Stepwise changes to a minibinder against a dienelactone hydrolase domain-containing protein

The target was a dienelactone hydrolase domain-containing protein from Spirochaetota.

Target sequence: MEPGRTYVTYPGPGGVTLQGYLALPPGSGAHPAVLMIHEWWGLNRDITLLADALAKEGYLVLAPDGFRGSVATTPEQAMKQVTGTPREQIAADLDAALEFLRSHPLADPARVATVGFCFGGTQSMFQSTRQANLAATVIFYGGGPIQEASGLGSMGRSGPVLGIYGEQDSSIPVAQVRAFENALKSRGISSTITLYPGVGHAFVKSNTYRNGAAAEQAWRQMVAFLAGALKG

Starting binder sequence: SDFDFSGLSDEELIERVEEIAEEKAEELADSDDEDAVEDVMKSFYFGVMNGGGEDLSEEQIMFIVEVFMDTFRASAERLRRAR

Here is the predicted structure of the unmutated complex.
Amino acid sequence: MEPGRTYVTYPGPGGVTLQGYLALPPGSGAHPAVLMIHEWWGLNRDITLLADALAKEGYLVLAPDGFRGSVATTPEQAMKQVTGTPREQIAADLDAALEFLRSHPLADPARVATVGFCFGGTQSMFQSTRQANLAATVIFYGGGPIQEASGLGSMGRSGPVLGIYGEQDSSIPVAQVRAFENALKSRGISSTITLYPGVGHAFVKSNTYRNGAAAEQAWRQMVAFLAGALKG
Amino acid sequence: SDFDFSGLSDEELIERVEEIAEEKAEELADSDDEDAVEDVMKSFYFGVMNGGGEDLSEEQIMFIVEVFMDTFRASAERLRRAR
Repeated sequence: MEPGRTYVTYPGPGGVTLQGYLALPPGSGAHPAVLMIHEWWGLNRDITLLADALAKEGYLVLAPDGFRGSVATTPEQAMKQVTGTPREQIAADLDAALEFLRSHPLADPARVATVGFCFGGTQSMFQSTRQANLAATVIFYGGGPIQEASGLGSMGRSGPVLGIYGEQDSSIPVAQVRAFENALKSRGISSTITLYPGVGHAFVKSNTYRNGAAAEQAWRQMVAFLAGALKG
Repeated sequence: SDFDFSGLSDEELIERVEEIAEEKAEELADSDDEDAVEDVMKSFYFGVMNGGGEDLSEEQIMFIVEVFMDTFRASAERLRRAR
């Protein structure tokens, strides 16, 4: 991390010190808050720029470091990083990050959401299954969407769910996205699942979210969704 | 693609993963596009995580990831040089 950036540490499981990037919204007082979970690359500039962009919309945003300092720059490094990090450790670290964010003096503890991209989309989904008090859940192209209602756990208990996927995403078949949608509907969960035509995986990045095309449309959909769930 | 690993012995698992890696390398034979390589890697990762690897231990997952990456890279390199 570069010196002078907004960077915080907080307690993790077993006394480990965790880290994350904290983006502050304008204004004073308690704010709605978002845990923003990075892609399989780790906590890099792309996600910190997206965290800054969302903070400008009035949210306290924490982008936690899901890989304890490790950042990948090639697909091979990313695959080894994600498969080599214990799933229980990732879950516990993200839950510690959520607890830190919810307890932050600038956060309204009743208005906390999770947002994630790719790897982080999957982690946002799984965190939502464990956390009954999320005011909103946003999933960008998270692989392995839950196929059956029995797997949903606490998801949607306290707030709505938004899922955003590319129709041409070869890593997440449309049938799996539809099964996830059906599972959510079968439990009566307030949810919106949108398949964007003409785009594949990971189409929302720091260099595309204002591009006047699908990536910007998806970003604006998330912003409107969060406003409805957290600012209403 | 279907990454069904259920019921496989360790030897069968390795062979299946090598087959997948070789097939993916052949599908990309004319491509130098790093986005296409990234998509292949993500597809394998999500295939393993999306139930294909649900019965696999963390050790088995790490092992087949290495098998996949090594086989895919070697196959892609061979196919590129043959052109």

All structures and binding outcomes described here were predicted by computation, and none was measured in an experiment.

The first step put tryptophan in place of Phe44 and tyrosine in place of Phe46 on binder helix 2, and leucine in place of Val65 on helix 3. The variant was predicted to be a worse binder than the starting design, which remained the incumbent. Trp44 and Leu65 kept their predecessors' contacts. Phe46, however, had lain against target Cys118, Gly143, Ser171, Ile172 and His201, and Tyr46 retained only Gly143. The added hydroxyl may have fitted poorly there, although that swap was not tested alone.

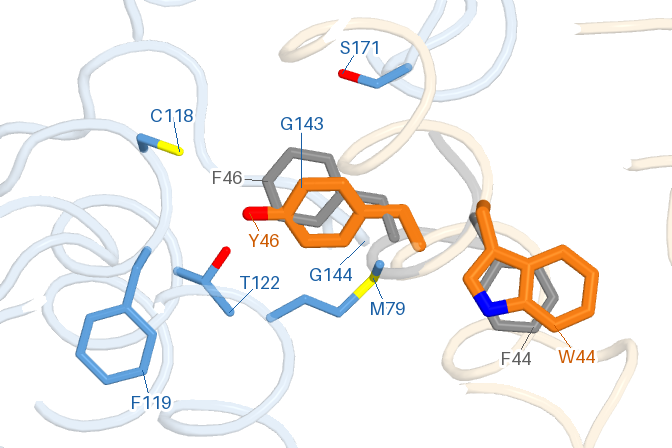
Tyrosine in place of Phe46 and tryptophan in place of Phe44, with old side chains in gray, new ones in orange, and target residues including Met79, Cys118 and Gly143 in blue. Dashes in these pictures mark polar contacts in a single prediction; the text goes by what most predictions agree on, which may be fewer bonds.

The second step put glutamine in place of Ser43, leucine in place of Phe46 and arginine in place of Glu66. The modelled complex bound far less tightly than the incumbent's, and no reliable pose emerged. Binder Ser43 had touched target Ser171, while Glu66, on helix 3, had formed a salt bridge with target Lys80. Setting arginine beside that lysine, or giving up the aromatic ring at position 46, could each have been costly.

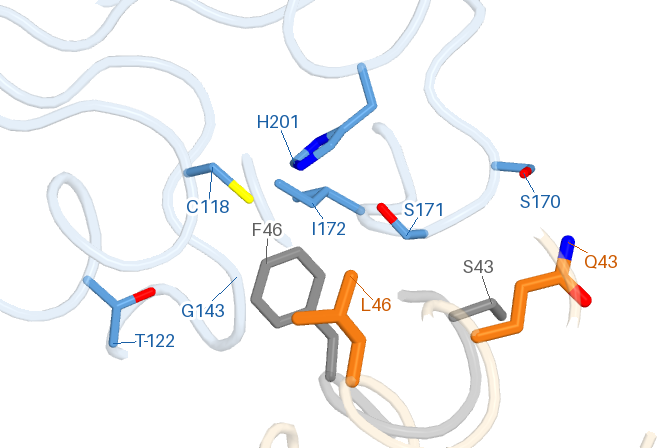
Leucine in place of Phe46 and glutamine in place of Ser43, with target Cys118, Ser171 and His201.

The third step put glutamine in place of both Ser43 and Phe46, and phenylalanine in place of Glu58, a helix 3 residue that rested on target Pro86. By the model's reckoning, this was a much weaker binder than the incumbent. Its placement was uncertain, but a flexible, polar amide was plausibly a poor substitute for the broad packing surface of Phe46.

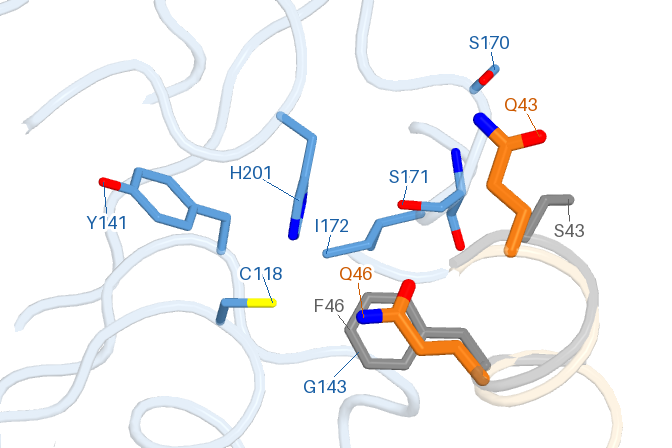
Glutamine in place of Phe46 and Ser43, overlaid on the incumbent's pose, with target Cys118, Ser171 and His201.

The fourth step put leucine in place of Met41, asparagine in place of Met49 and leucine in place of Glu58. These swaps were predicted to leave affinity about the same, and they were not kept. On helix 2, Leu41 held on to target Pro75 and Met79 but lost Glu76, and Asn49 traded packing against target Arg87 for a backbone hydrogen bond to it. Leu58 reached target Gly84 as well as Pro86. Small gains and losses may have cancelled.

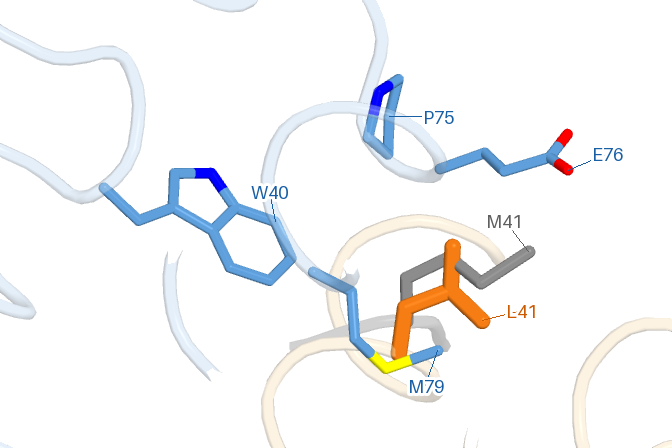
Leucine in place of Met41, with target Trp40, Pro75, Glu76 and Met79.

The fifth step put tryptophan in place of Tyr45 on helix 2, with leucine in place of Ile61 and phenylalanine in place of Met69 on helix 3. The change seemed to hurt predicted binding. Tyr45 had contacted target Trp40, Val82 and Thr83, Ile61 had met target Thr83, and Met69 had lain along target Glu76 and Lys80. The bulkier rings may have been hard to accommodate, but there was no dependable pose to confirm this.

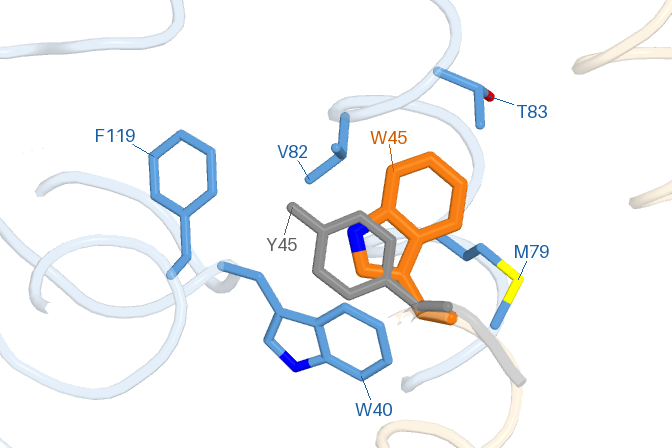
Tryptophan in place of Tyr45, with target Trp40, Val82 and Thr83.

The sixth step, confined to helix 2, put leucine in place of Glu38, histidine in place of Phe44 and leucine in place of Asn50. The variant was computed to be a far worse binder than the incumbent. Glu38 had touched target Trp41 and Pro75, Phe44 target Met79, and Asn50 target Gly144. The new contacts could not be established, though polar histidine was perhaps a poorer partner for the methionine.

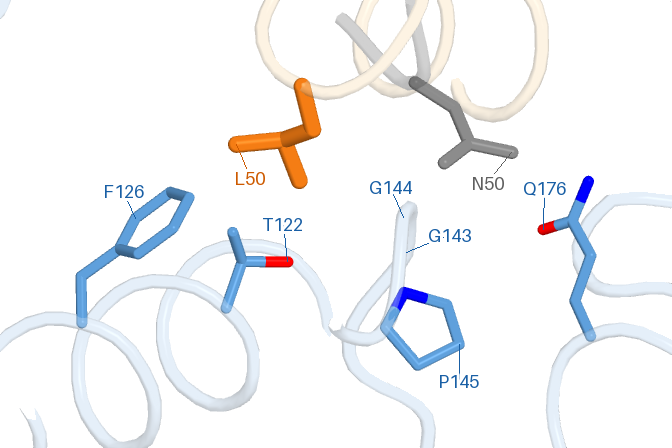
Leucine in place of Asn50, with target Phe126, Gly143 and Gly144.

The seventh step made a single swap, tyrosine in place of Glu66. The complex was expected to bind far less tightly than the incumbent's, and the binder could no longer be placed with confidence. Neutral tyrosine could not reproduce the salt bridge to target Lys80, which suggested that this charge pair helped anchor helix 3.

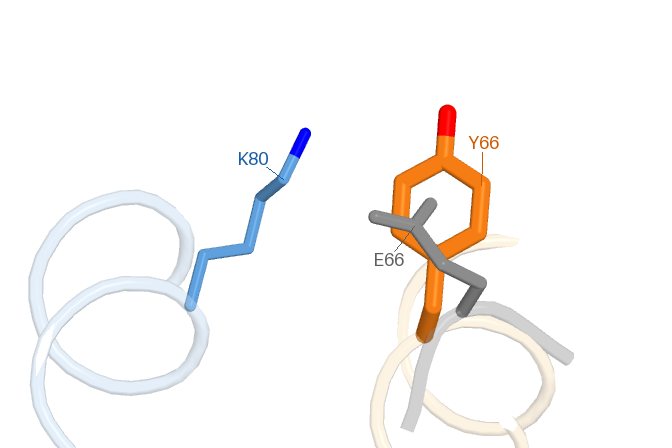
Tyrosine in place of Glu66, overlaid on the incumbent's pose, with target Lys80.

The eighth step put arginine in place of Glu58. The model judged this variant a stronger binder, and it became the incumbent. Arg58 rested on target Pro86 just as the glutamate had, while binder Tyr45 lost its contact with target Thr83, so the contacts did not explain the gain. Reducing the negative charge of a very acidic binder was one possible cause.

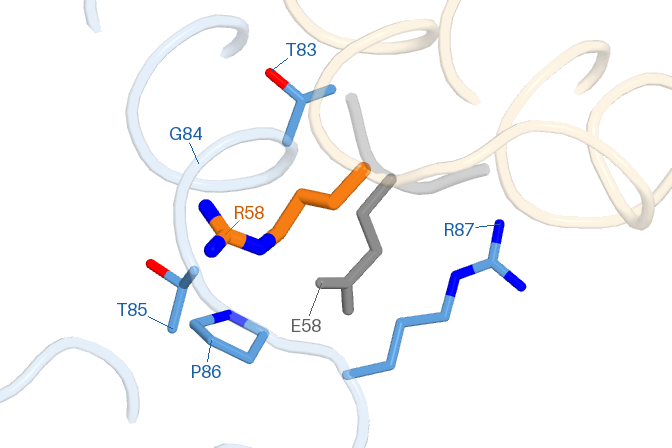
Arginine in place of Glu58, with target Thr83 through Arg87.

The ninth step, made on the Arg58 design, put threonine in place of Lys42, isoleucine in place of Tyr45 and arginine in place of Met49, all on helix 2. Together they were predicted to reduce affinity sharply, leaving no trustworthy pose. In the incumbent, Lys42 formed a salt bridge with target Glu39 and lay against target Trp40, Cys118 and His201, while Met49 contacted target Thr83 and Arg87. The shorter, branched side chains may have fallen short of target Trp40, and Arg49 may have been repelled by target Arg87.

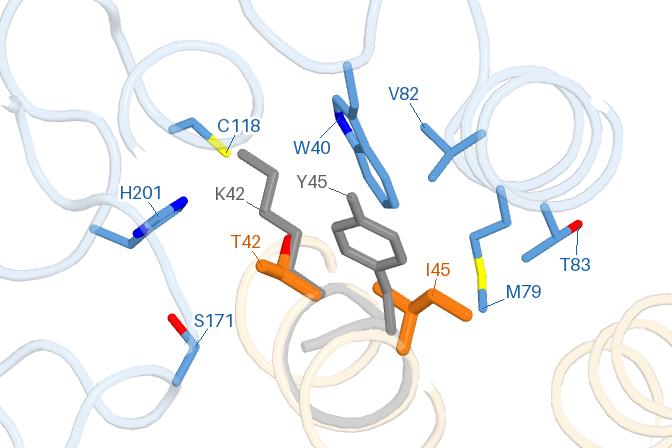
Threonine in place of Lys42 and isoleucine in place of Tyr45, with target Trp40, Val82, Cys118 and His201.

The tenth step put lysine in place of Glu38, phenylalanine in place of Met41 and threonine in place of Phe46. This appeared to hurt modelled binding badly, and the pose was unresolved. Besides reversing a charge near target Trp41, the swaps set a rigid ring where flexible Met41 had fitted against target Trp40, Pro75 and Met79. Threonine was also probably too small to fill the space left by Phe46.

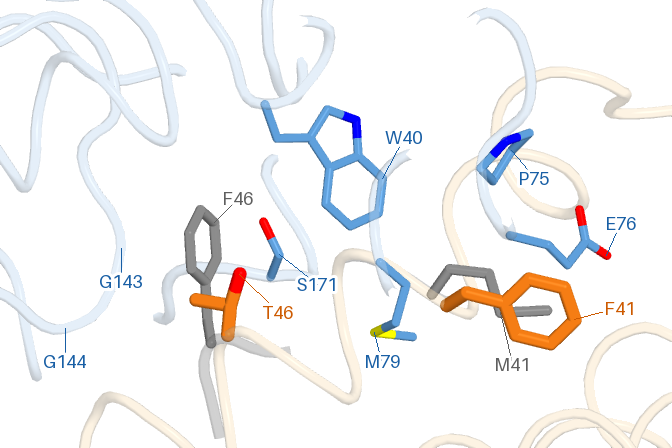
Threonine in place of Phe46 and phenylalanine in place of Met41, overlaid on the incumbent's pose, with target Trp40, Met79, Gly143 and Ser171.

The eleventh step put aspartate in place of Glu38, arginine in place of Asn50 and, on helix 3, glutamine in place of Met62. In the prediction, the variant was a worse binder than the incumbent. Arg50 exchanged target Gly143 for Phe126 and hydrogen bonded to the backbone of target Gly144, and Gln62 kept the contact with target Gly84. The shorter Asp38 only grazed target Trp41 and Pro75, and binder Lys42 lost its salt bridge. These losses may have outweighed the new bond.

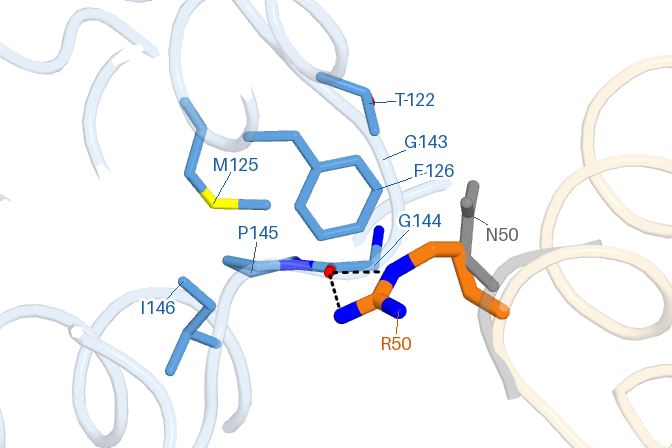
Arginine in place of Asn50, with target Phe126, Gly143 and Gly144.

The twelfth step put phenylalanine in place of Met41, lysine in place of Asn50 and alanine in place of Arg58. The computed complex bound much less tightly than the incumbent's and had no well-defined arrangement. Removing the beneficial arginine beside target Pro86 may have contributed, as may fitting larger side chains against target Met79 and the Gly143–Gly144 loop.

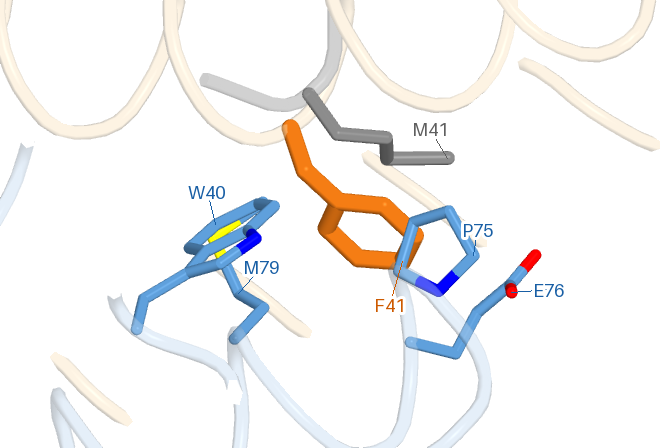
Phenylalanine in place of Met41, overlaid on the incumbent's pose, with target Trp40, Pro75, Glu76 and Met79.

The thirteenth step put glutamine in place of Phe46, histidine in place of Met49 and phenylalanine in place of Asn50. By the model's estimate, this was a weaker binder than the incumbent. His49 hydrogen bonded to target Arg87, and Phe50 extended to target Thr122 and Phe126. However, the extensive packing of Phe46 gave way to a hydrogen bond with target Ser171, and binder Ser43, Phe44 and Tyr45 lost touch with target Ser171, Met79 and Trp40, respectively. The new contacts apparently did not make up for looser packing along helix 2.

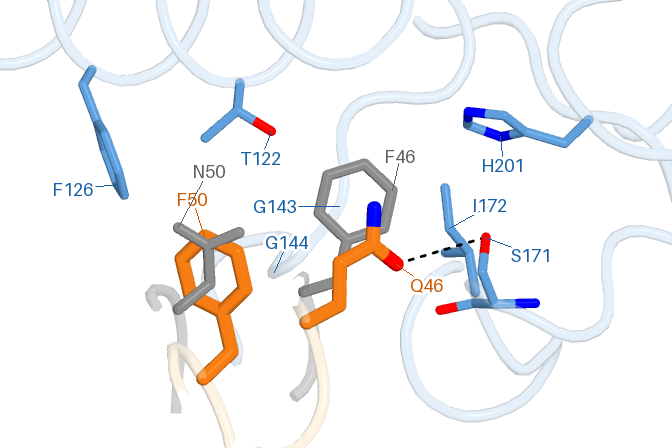
Glutamine in place of Phe46 and phenylalanine in place of Asn50, with target Thr122, Phe126, Gly143 and Ser171.

The fourteenth step put aspartate in place of both Glu38 and Ser43, and phenylalanine in place of Tyr45. Relative to the incumbent, the set was predicted to reduce affinity greatly. With the pose in doubt, no single swap could be blamed, though a carboxylate pressed against target Ser171 might have been costly to strip of water.

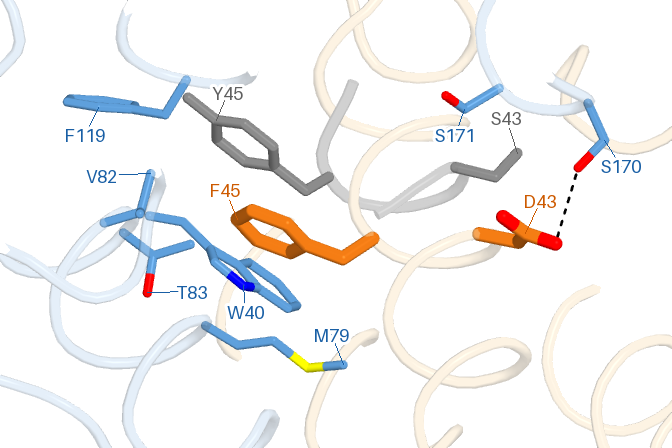
Phenylalanine in place of Tyr45 and aspartate in place of Ser43, with target Trp40, Val82 and Ser171.

The fifteenth step put phenylalanine in place of Val65. The swap seemed to hurt computed binding. The ring touched target Met79 and Thr83, as valine had, but binder Phe44, Phe46 and Met49 lost contact with target Met79, Ile172 and Thr83, respectively. In this sequence, the extra bulk on helix 3 may have disturbed the seating of helix 2.

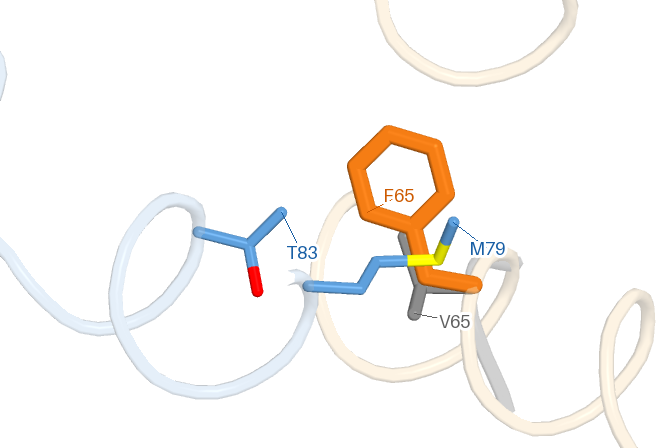
Phenylalanine in place of Val65, with target Met79 and Thr83.

The sixteenth step put phenylalanine in place of Tyr45, glutamate in place of Met62 and phenylalanine in place of Val65. The variant was predicted to be a far better binder, and it became the incumbent. In a shifted pose, Phe45 added target Met79 and Thr83 to its contacts with Trp40 and Val82, and Phe65 lay against target Trp40, Pro75 and Met79. Whereas Met62 had touched target Gly84, Glu62 met target Met79 and hydrogen bonded to Thr83. Elsewhere, binder Phe3 reached target Ser171, Asp35 hydrogen bonded to target Asn207, and Asp39 formed a salt bridge with target Lys205. Binder Met41 and Phe44 left target Met79, and Ser43 now hydrogen bonded to target Ser171 instead of packing against it. Because Phe65 had fared worse alone, and Phe45 had appeared in a losing set, the gain probably depended on the combination and its new pose.

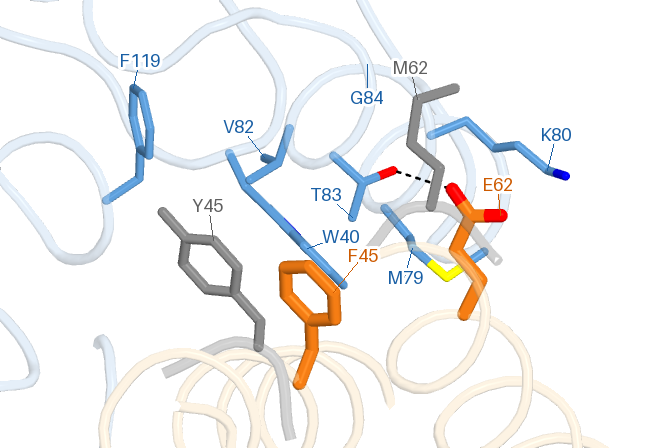
Phenylalanine in place of Tyr45 and glutamate in place of Met62, with target Trp40, Met79, Lys80 and Thr83.

The seventeenth step put aspartate in place of Glu38, glutamate in place of Lys42 and alanine in place of Ser43. The modelled complex bound more tightly than the new incumbent's, and the swaps were kept. Asp38 stayed against target Trp41, and Ala43 kept target His201 while giving up the hydrogen bond to Ser171. Glu42 still lay against target Trp40, Cys118 and His201, but no longer Trp41 or Ala202. The charge reversal removed an unfavorable approach to target Lys205, yet replaced the salt bridge to target Glu39 with a like-charge pair. Binder Lys24, on helix 1, gained a hydrogen bond to target Ser170, while Arg58 lost one to the backbone of target Thr83. These mixed changes did not clearly explain the improvement.

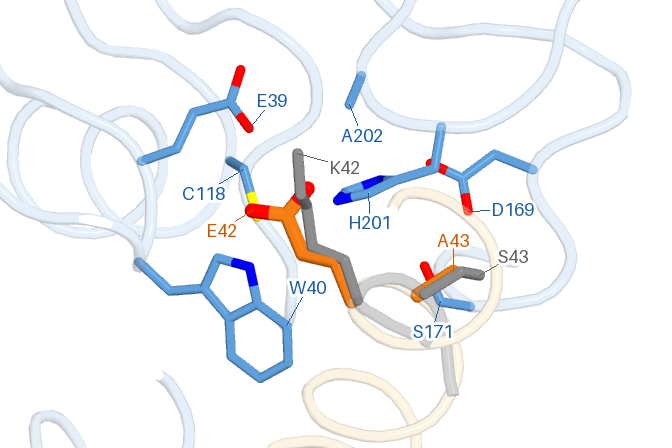
Glutamate in place of Lys42 and alanine in place of Ser43, with target Glu39, Trp40, Ser171 and His201.

This variant was the best design overall and was predicted to bind far better than the start. It carried Asp38, Glu42, Ala43, Phe45, Arg58, Glu62 and Phe65, and its interface was modelled with confidence.

Final binder sequence: SDFDFSGLSDEELIERVEEIAEEKAEELADSDDEDAVDDVMEAFFFGVMNGGGEDLSREQIEFIFEVFMDTFRASAERLRRAR

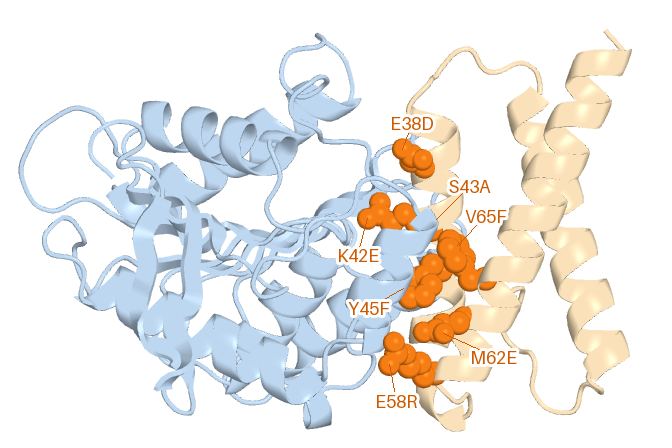
The whole final complex, with the target in pale blue, the binder in pale orange and the side chains that differ from the start as orange spheres.

Overall, the predictions favored phenylalanines at binder positions 45, 46 and 65, gathered around target Trp40. Phe45 and Phe65 also covered target Met79, while Phe46 ended against target Val82, Cys118 and Phe119. They also favored acidic partners for the target's lysines: Asp39 for target Lys205, and Glu66 at first, or Glu62 in the final design, for target Lys80. Binder Arg73 paired with target Glu76 in both the starting and final designs. Arginine at position 58 was the only swap that improved predicted binding on its own, whereas Asp38, Glu42 and the small Ala43 were favored as a group in the shifted pose.

The predictions disfavored leaving target Lys80 without an acidic partner and putting phenylalanine at position 65 without the accompanying swaps. Every variant that replaced binder Phe46 or Asn50, or enlarged Ser43, also fared worse, although those swaps always came with others and are less certain things to avoid.